# Designing a minibinder for a DUF1330 protein

The target is a DUF1330 domain-containing protein from Phyllobacteriaceae, possibly represented here by a single domain.

Target sequence: MYLVQILLPSADNSGVRFPHKQFEQLKRELADEFGGVTAFIQNPAEGLWREAAGESHDEVVLFEVMTHAIDVEVWKRRRTDLEGRFRQDQVVIRHLSIGVI

The binder is a 79-residue miniprotein that starts as: SIYDEVKRYAKELYEMMKEYPDNYTAEHVFKYGNDIVAIKMTPVPKSDDYTEYETNVKLADGSELFLILDSYGDIIEVN

Here is the predicted structure of the unmutated complex.
């Protein structure tokens, strides 16, 4: 079993937040395909280290899904699609082998 | 029932959330039959060692539920 993690910004490179519906659509897409998705959003107002890095609202949204198998070509296409949708040069997608009790 | 599933997922989400700093919110979206259900959990620190977890649930019919879980994962409020 694999845990797949997708790291996305909450705002574009100019600091403009992506529409809420864009994240809602992605959540729906992942839930439909994998049966469920969990999203974690870090609030920068609570992060002390981000104060030192400046005045950015660079929140990272972490999406997690679980899957029995990784089709690398499918995930590469998904990464490219997400890079276009979220205007990123590189979207981080990583996976971990997990045991499910 | 959907309410039993919501309570189960809320407790599971709490178990994930307690391993993250208090400045994270989490939302779990899952399928129940042909419907999509969303559970959003927000930590609300009450003291240095005690956090409550405000939990908002959107059901497929547009209705909403509100739950509070305590720092032990027990549901202490349902509306």

The site centers on a target strand running from V37 to Q42, with a loop at each end and a nearby helix bearing E24, K27, R28, A31 and D32. All structures here are computed, so every effect on binding is a prediction, not a measurement.

In the starting model, binder N23, T25, E27 and V29 form backbone hydrogen bonds with target N43, I41, A39 and V37, respectively, pairing the binder's first strand with the target strand. Binder M16, Y20 and A26 gather around target F40. Each round edits the reference, meaning the best design so far, and is compared with it.

## The ends of the paired strand

Round 1 makes the edit Y24F, and predicted binding is about the same. On the binder strand, Y24 rests against target Q42, while F24 contacts both I41 and Q42. The edit keeps the aromatic ring and removes only its hydroxyl, which appears dispensable here. The starting design remains the reference.

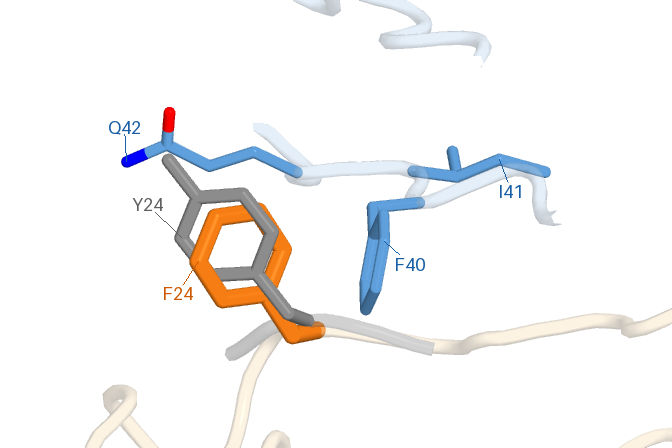
Y24F is shown with the old side chain in gray, the new one in orange and target F40, I41 and Q42 in blue. Each close-up shows one of several predicted models, with close polar atoms joined by dashes; some don't hold up in repeat predictions, and the text doesn't count them.

In round 2, N23D leaves predicted affinity essentially unchanged. This binder loop position keeps its backbone bond with target N43 and its contact with E46, and aspartate adds a hydrogen bond to target Q42. That bond may only repay the cost of drawing a charged group away from water. The edit is not kept.

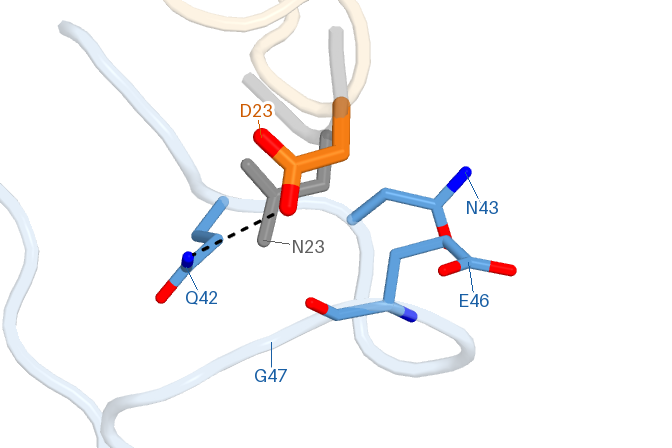
N23D is shown beside target Q42, N43, E46 and G47.

Round 3 tries K31P + Y72N, with no clear predicted gain or loss. In the loop beyond the strand's other end, binder K31 lies against target D32, whereas proline meets G35. Binder loop position 72 has no lasting target contact with either side chain. The pair seems to exchange one peripheral contact for another, and the reference stands.

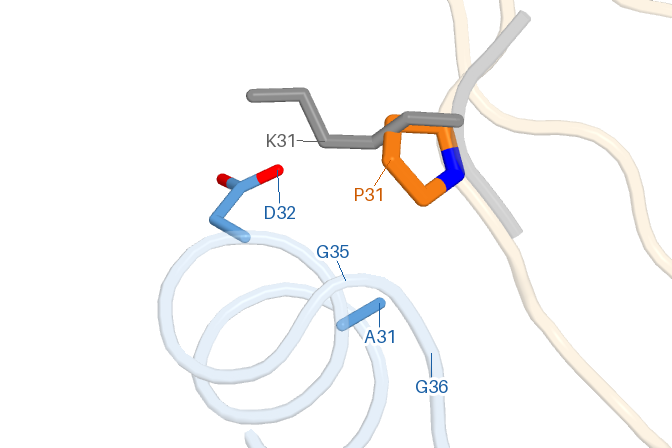
K31P is shown near target A31, D32, G35 and G36.

With K31H in round 4, predicted binding holds level. The binder lysine's contact with target D32 gives way to a backbone bond with target G35. Since lysine, proline and histidine all appear acceptable, this position probably asks little of its side chain. K31 stays.

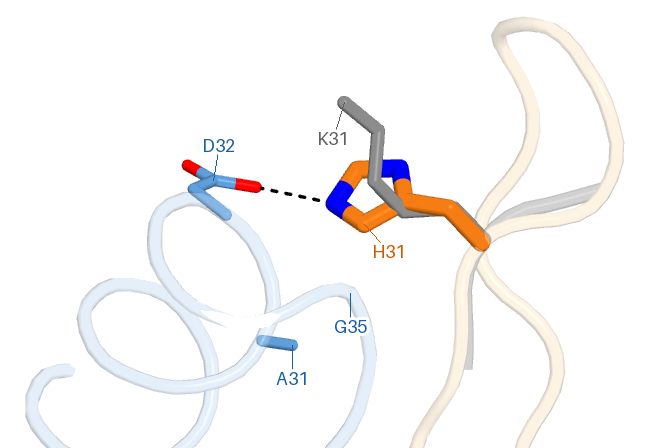
K31H is shown with target A31, D32 and G35.

## The central strand and the binder helix

Round 5 combines M16A + E27K, and predicted affinity falls sharply. In the reference, M16 on the binder's first helix touches target F40, and binder E27 forms a salt bridge with target K27 while sitting near the like-charged E24. The variant cannot be placed reliably on the target. Alanine removes nonpolar surface and lysine could repel target K27, but their effects cannot be separated. Both edits are dropped.

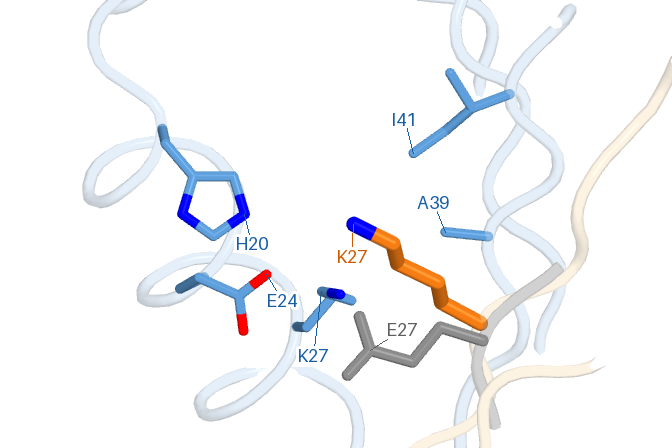
E27K is shown among target H20, E24, K27, A39 and I41.

In round 6, L13H + Y24N is predicted to weaken binding greatly. Binder L13, on the helix, only grazes target T38, and binder Y24 contacts target Q42. Modeling gives no dependable arrangement for the new complex. Polar replacements for a leucine and an aromatic ring could disturb the binder's own packing, the interface or both. Neither is retained.

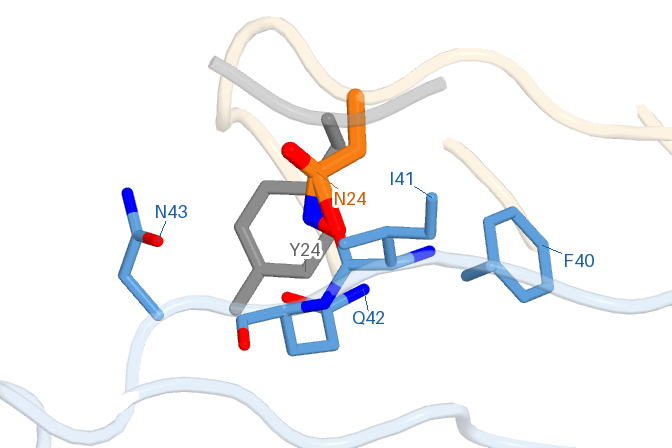
Y24N is shown beside target F40, I41, Q42 and N43.

Round 7 tests Y20H, which makes little difference to predicted binding. The binder's loop tyrosine leans on target F40, whereas histidine has no persistent target contact. This suggests that position 20 supplies a minor part of the packing around F40. The reference keeps its tyrosine.

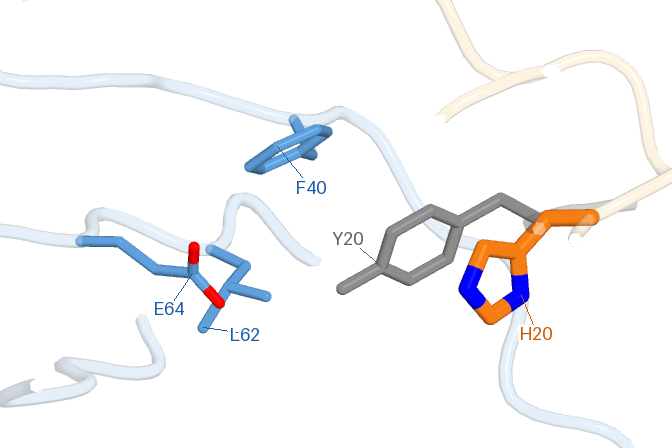
Y20H is shown with target F40, L62 and E64.

E27W + H28N, in round 8, brings a large predicted loss. These binder positions lie mid-strand, where E27 pairs with target K27, and H28 touches target G36 and hydrogen bonds to T38 and the V37 backbone. The variant's position on the target is uncertain. Tryptophan cannot form the salt bridge, and asparagine may not reach histidine's partners, so either could contribute. The pair is set aside.

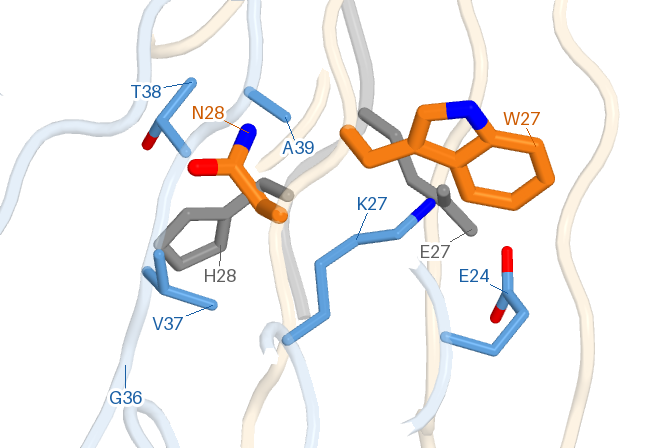
E27W + H28N is laid onto the reference pose beside target E24, K27, G36, V37, T38 and A39.

Round 9 takes L13H alone, and predicted binding is weaker. Binder L13 makes only marginal contact with target T38, and the histidine variant yields no trustworthy complex, so contacts explain little. Leucine may help seat the helix within the binder, and it is retained. The loss is smaller than in round 6, suggesting that Y24N adds a cost there.

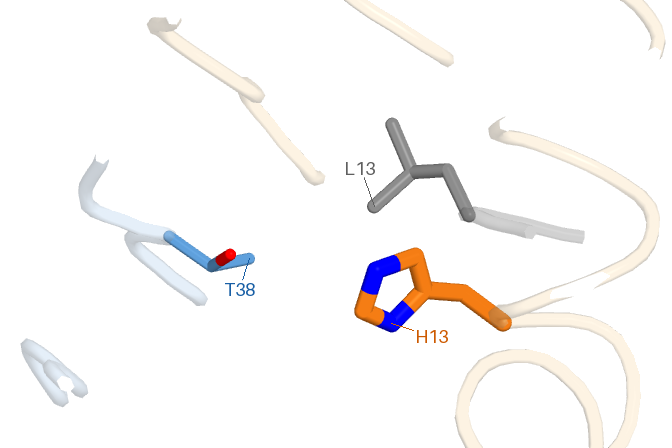
L13H is laid onto the reference pose near target T38.

In round 10, M17L is predicted to strengthen binding greatly. On the binder helix, M17 has no sustained target contact, and leucine just brushes target F40. So light a contact hardly explains the size of the gain. Leucine is branched and less flexible than methionine, and may steady the nonpolar surface that receives F40. The M17L design becomes the reference.

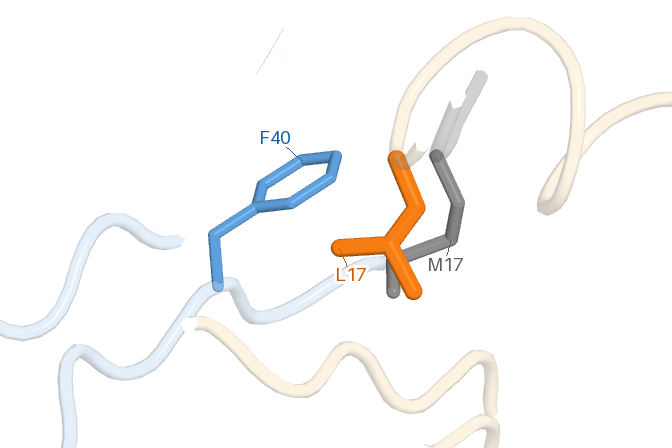
M17L is shown next to target F40.

## Around target F40 and N43

Round 11 introduces N23S, and predicted affinity falls. In the new reference, binder N23 hydrogen bonds to target N43 through both its backbone and its side chain. Serine keeps only the bond between backbones. Binder Y20 and Y24 also lose contact with target F40 and I41, respectively, although binder H28 gains one with V37. Serine may be too short to secure this end of the pairing, and it is not adopted.

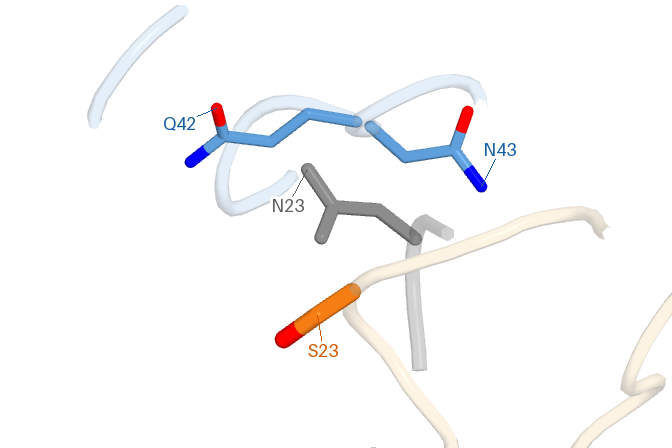
N23S is shown with target Q42 and N43.

Round 12 applies N23D to the M17L reference, and predicted binding is about equal. Binder D23 keeps the backbone pairing with target N43, lies against Q42 and N43, and hydrogen bonds to Q42 in place of the other bonds to N43. Being nearly the same shape as asparagine, it may reach a substitute partner that serine cannot. N23 remains.

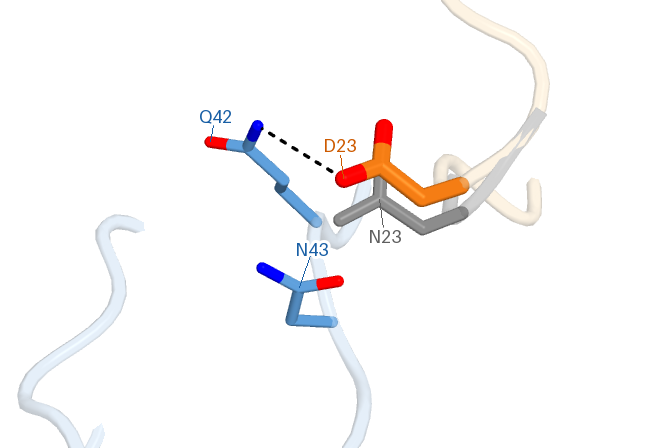
N23D is shown with target Q42 and N43.

With M16Y in round 13, predicted binding is much weaker. Both side chains reach target F40 from the binder helix. With tyrosine, however, binder Y20 leaves F40 and Y24 leaves target I41, while binder N23 gains a contact with N43. The rigid ring probably fits less well than flexible methionine and displaces its neighbors, so a residue can keep its own contact at a cost to others. M16 stays.

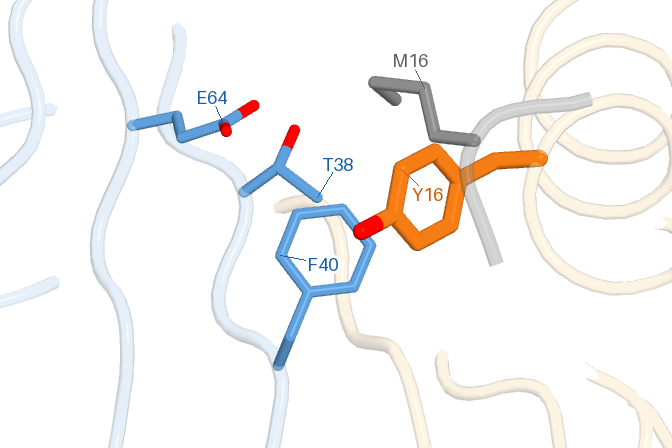
M16Y is shown near target T38, F40 and E64.

Round 14 makes T25V, with no appreciable change in predicted affinity. Either binder residue forms the backbone bond with target I41. Threonine and valine both branch at the beta carbon and suit strands, so shape probably matters more here than the hydroxyl. The reference is unchanged.

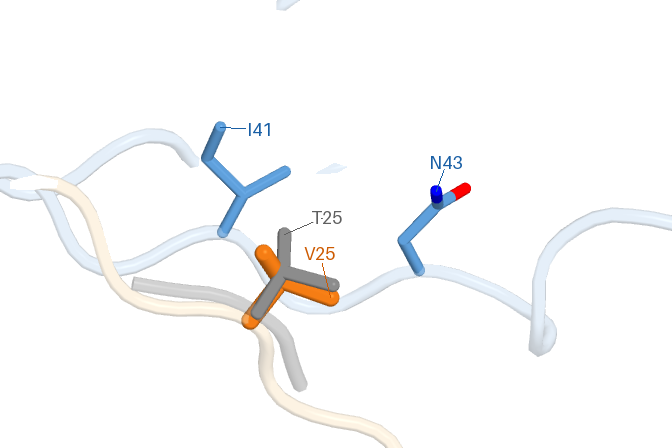
T25V is shown beside target I41 and N43.

## The target helix and the adjoining strand

Round 15 pairs Y9Q + Y32K, and predicted affinity rises. Binder helix position 9 makes no regular target contact before or after. In the binder loop, Y32 also makes none, but the backbone of K32 hydrogen bonds to target D32. Nearby, binder H28 and V29 gain contacts with target V37, and the binder F30 backbone bonds to target R28. Binder K31 gives up its contacts with target A31 and D32 and its backbone bond with G35.

The loop appears to settle differently against the target helix, where a positive charge may suit the acidic D32. Neither edit is tested alone, so the gain belongs to the pair, and both join M17L in the reference.

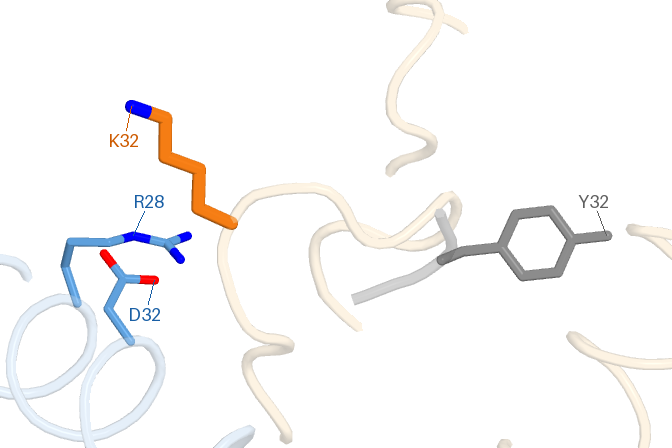
Y32K is shown near target R28 and D32, with the old binder laid onto the new pose.

In round 16, N23T + A26F produces a large predicted loss. Binder T23 keeps the backbone pairing with target N43 and touches E46, but lacks asparagine's other contacts with N43. On the binder strand, A26 contacts target F40, and phenylalanine reaches T38 as well. Meanwhile, binder M16 loses target F40, and binder F30 loses its bond to R28. The added ring may crowd out methionine, and threonine may share serine's short reach. Neither edit is carried forward.

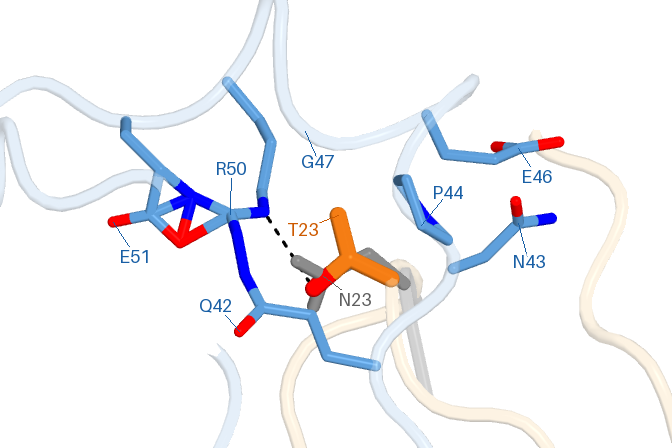
N23T is shown among target Q42, N43, P44, E46, G47, R50 and E51.

Round 17 tries E27W + V29N, and predicted binding is far weaker. In the reference, binder E27 makes the salt bridge with target K27, and binder V29 nestles among target K27, A31 and V37. No reliable placement emerges for the variant. Tryptophan removes the charge, and asparagine puts a polar amide into a largely nonpolar niche. Both variants containing E27W fare poorly, but each has a second edit that could be responsible. The reference stands.

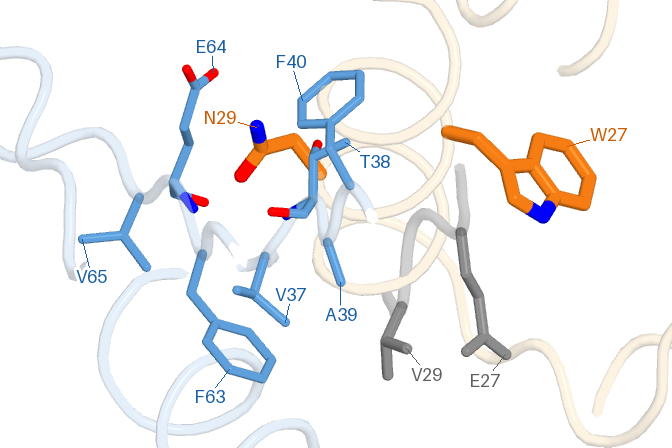
E27W + V29N is laid onto the reference pose with target V37, T38, A39, F40, F63, E64 and V65.

With Y24A + V29Y in round 18, predicted affinity falls steeply. Binder Y24 lies against target I41 and Q42 and hydrogen bonds to Q42, whereas alanine scarcely reaches I41. Binder Y29 keeps the backbone bond with target V37 and the contact with K27, but its side chain meets E24 and R28 instead of A31 and V37.

The effects spread. Binder N23 loses its backbone pairing with target N43, and binder H28 no longer rests on V37. New contacts, including a salt bridge from binder K31 to target D32, do not compensate. Removing bulk at one end of the strand and adding it at the other may tilt the binder. Both edits are rejected.

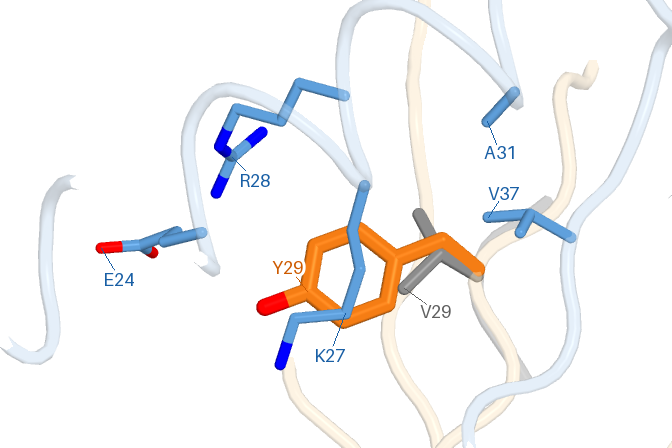
V29Y is shown beside target E24, K27, R28, A31 and V37.

## The whole interface

The best design is the reference from round 15, Y9Q + M17L + Y32K. Its predicted binding is much stronger than that of the start, and its interface is modeled with confidence.

Final sequence: SIYDEVKRQAKELYEMLKEYPDNYTAEHVFKKGNDIVAIKMTPVPKSDDYTEYETNVKLADGSELFLILDSYGDIIEVN

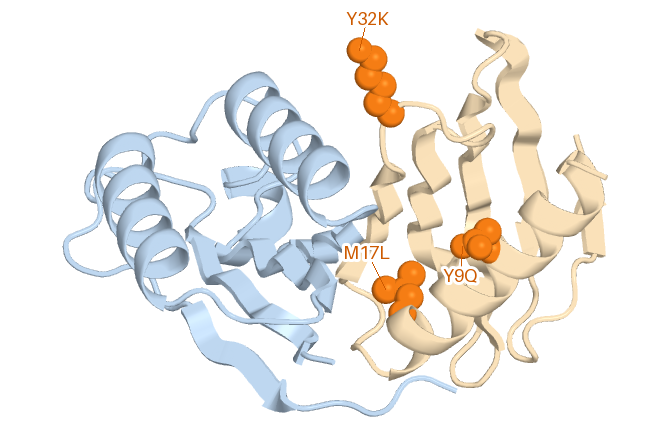
The final complex shows the target in pale blue and the binder in pale orange, with side chains that differ from the start as orange spheres.

The predictions favor a binder whose residues 23, 25, 27 and 29 pair through their backbones with target N43, I41, A39 and V37. Along this stretch, they prefer asparagine or aspartate at 23 and accept tyrosine or phenylalanine at 24 and threonine or valine at 25. They also support a small residue at 26, an acid at 27 facing target K27, histidine at 28 beside target T38, and a compact nonpolar residue at 29, although that evidence comes only from paired edits.

Around target F40, the favored binder helix has methionine at 16 and leucine at 17, with leucine at 13 nearby. Binder positions 20 and 31 tolerate the replacements tried, and Q9 and K32 are favored together. The predictions argue against histidine at 13, tyrosine at 16 and serine at 23. Less directly, they discourage removing the ring at 24 or placing large aromatic side chains at 26, 27 or 29.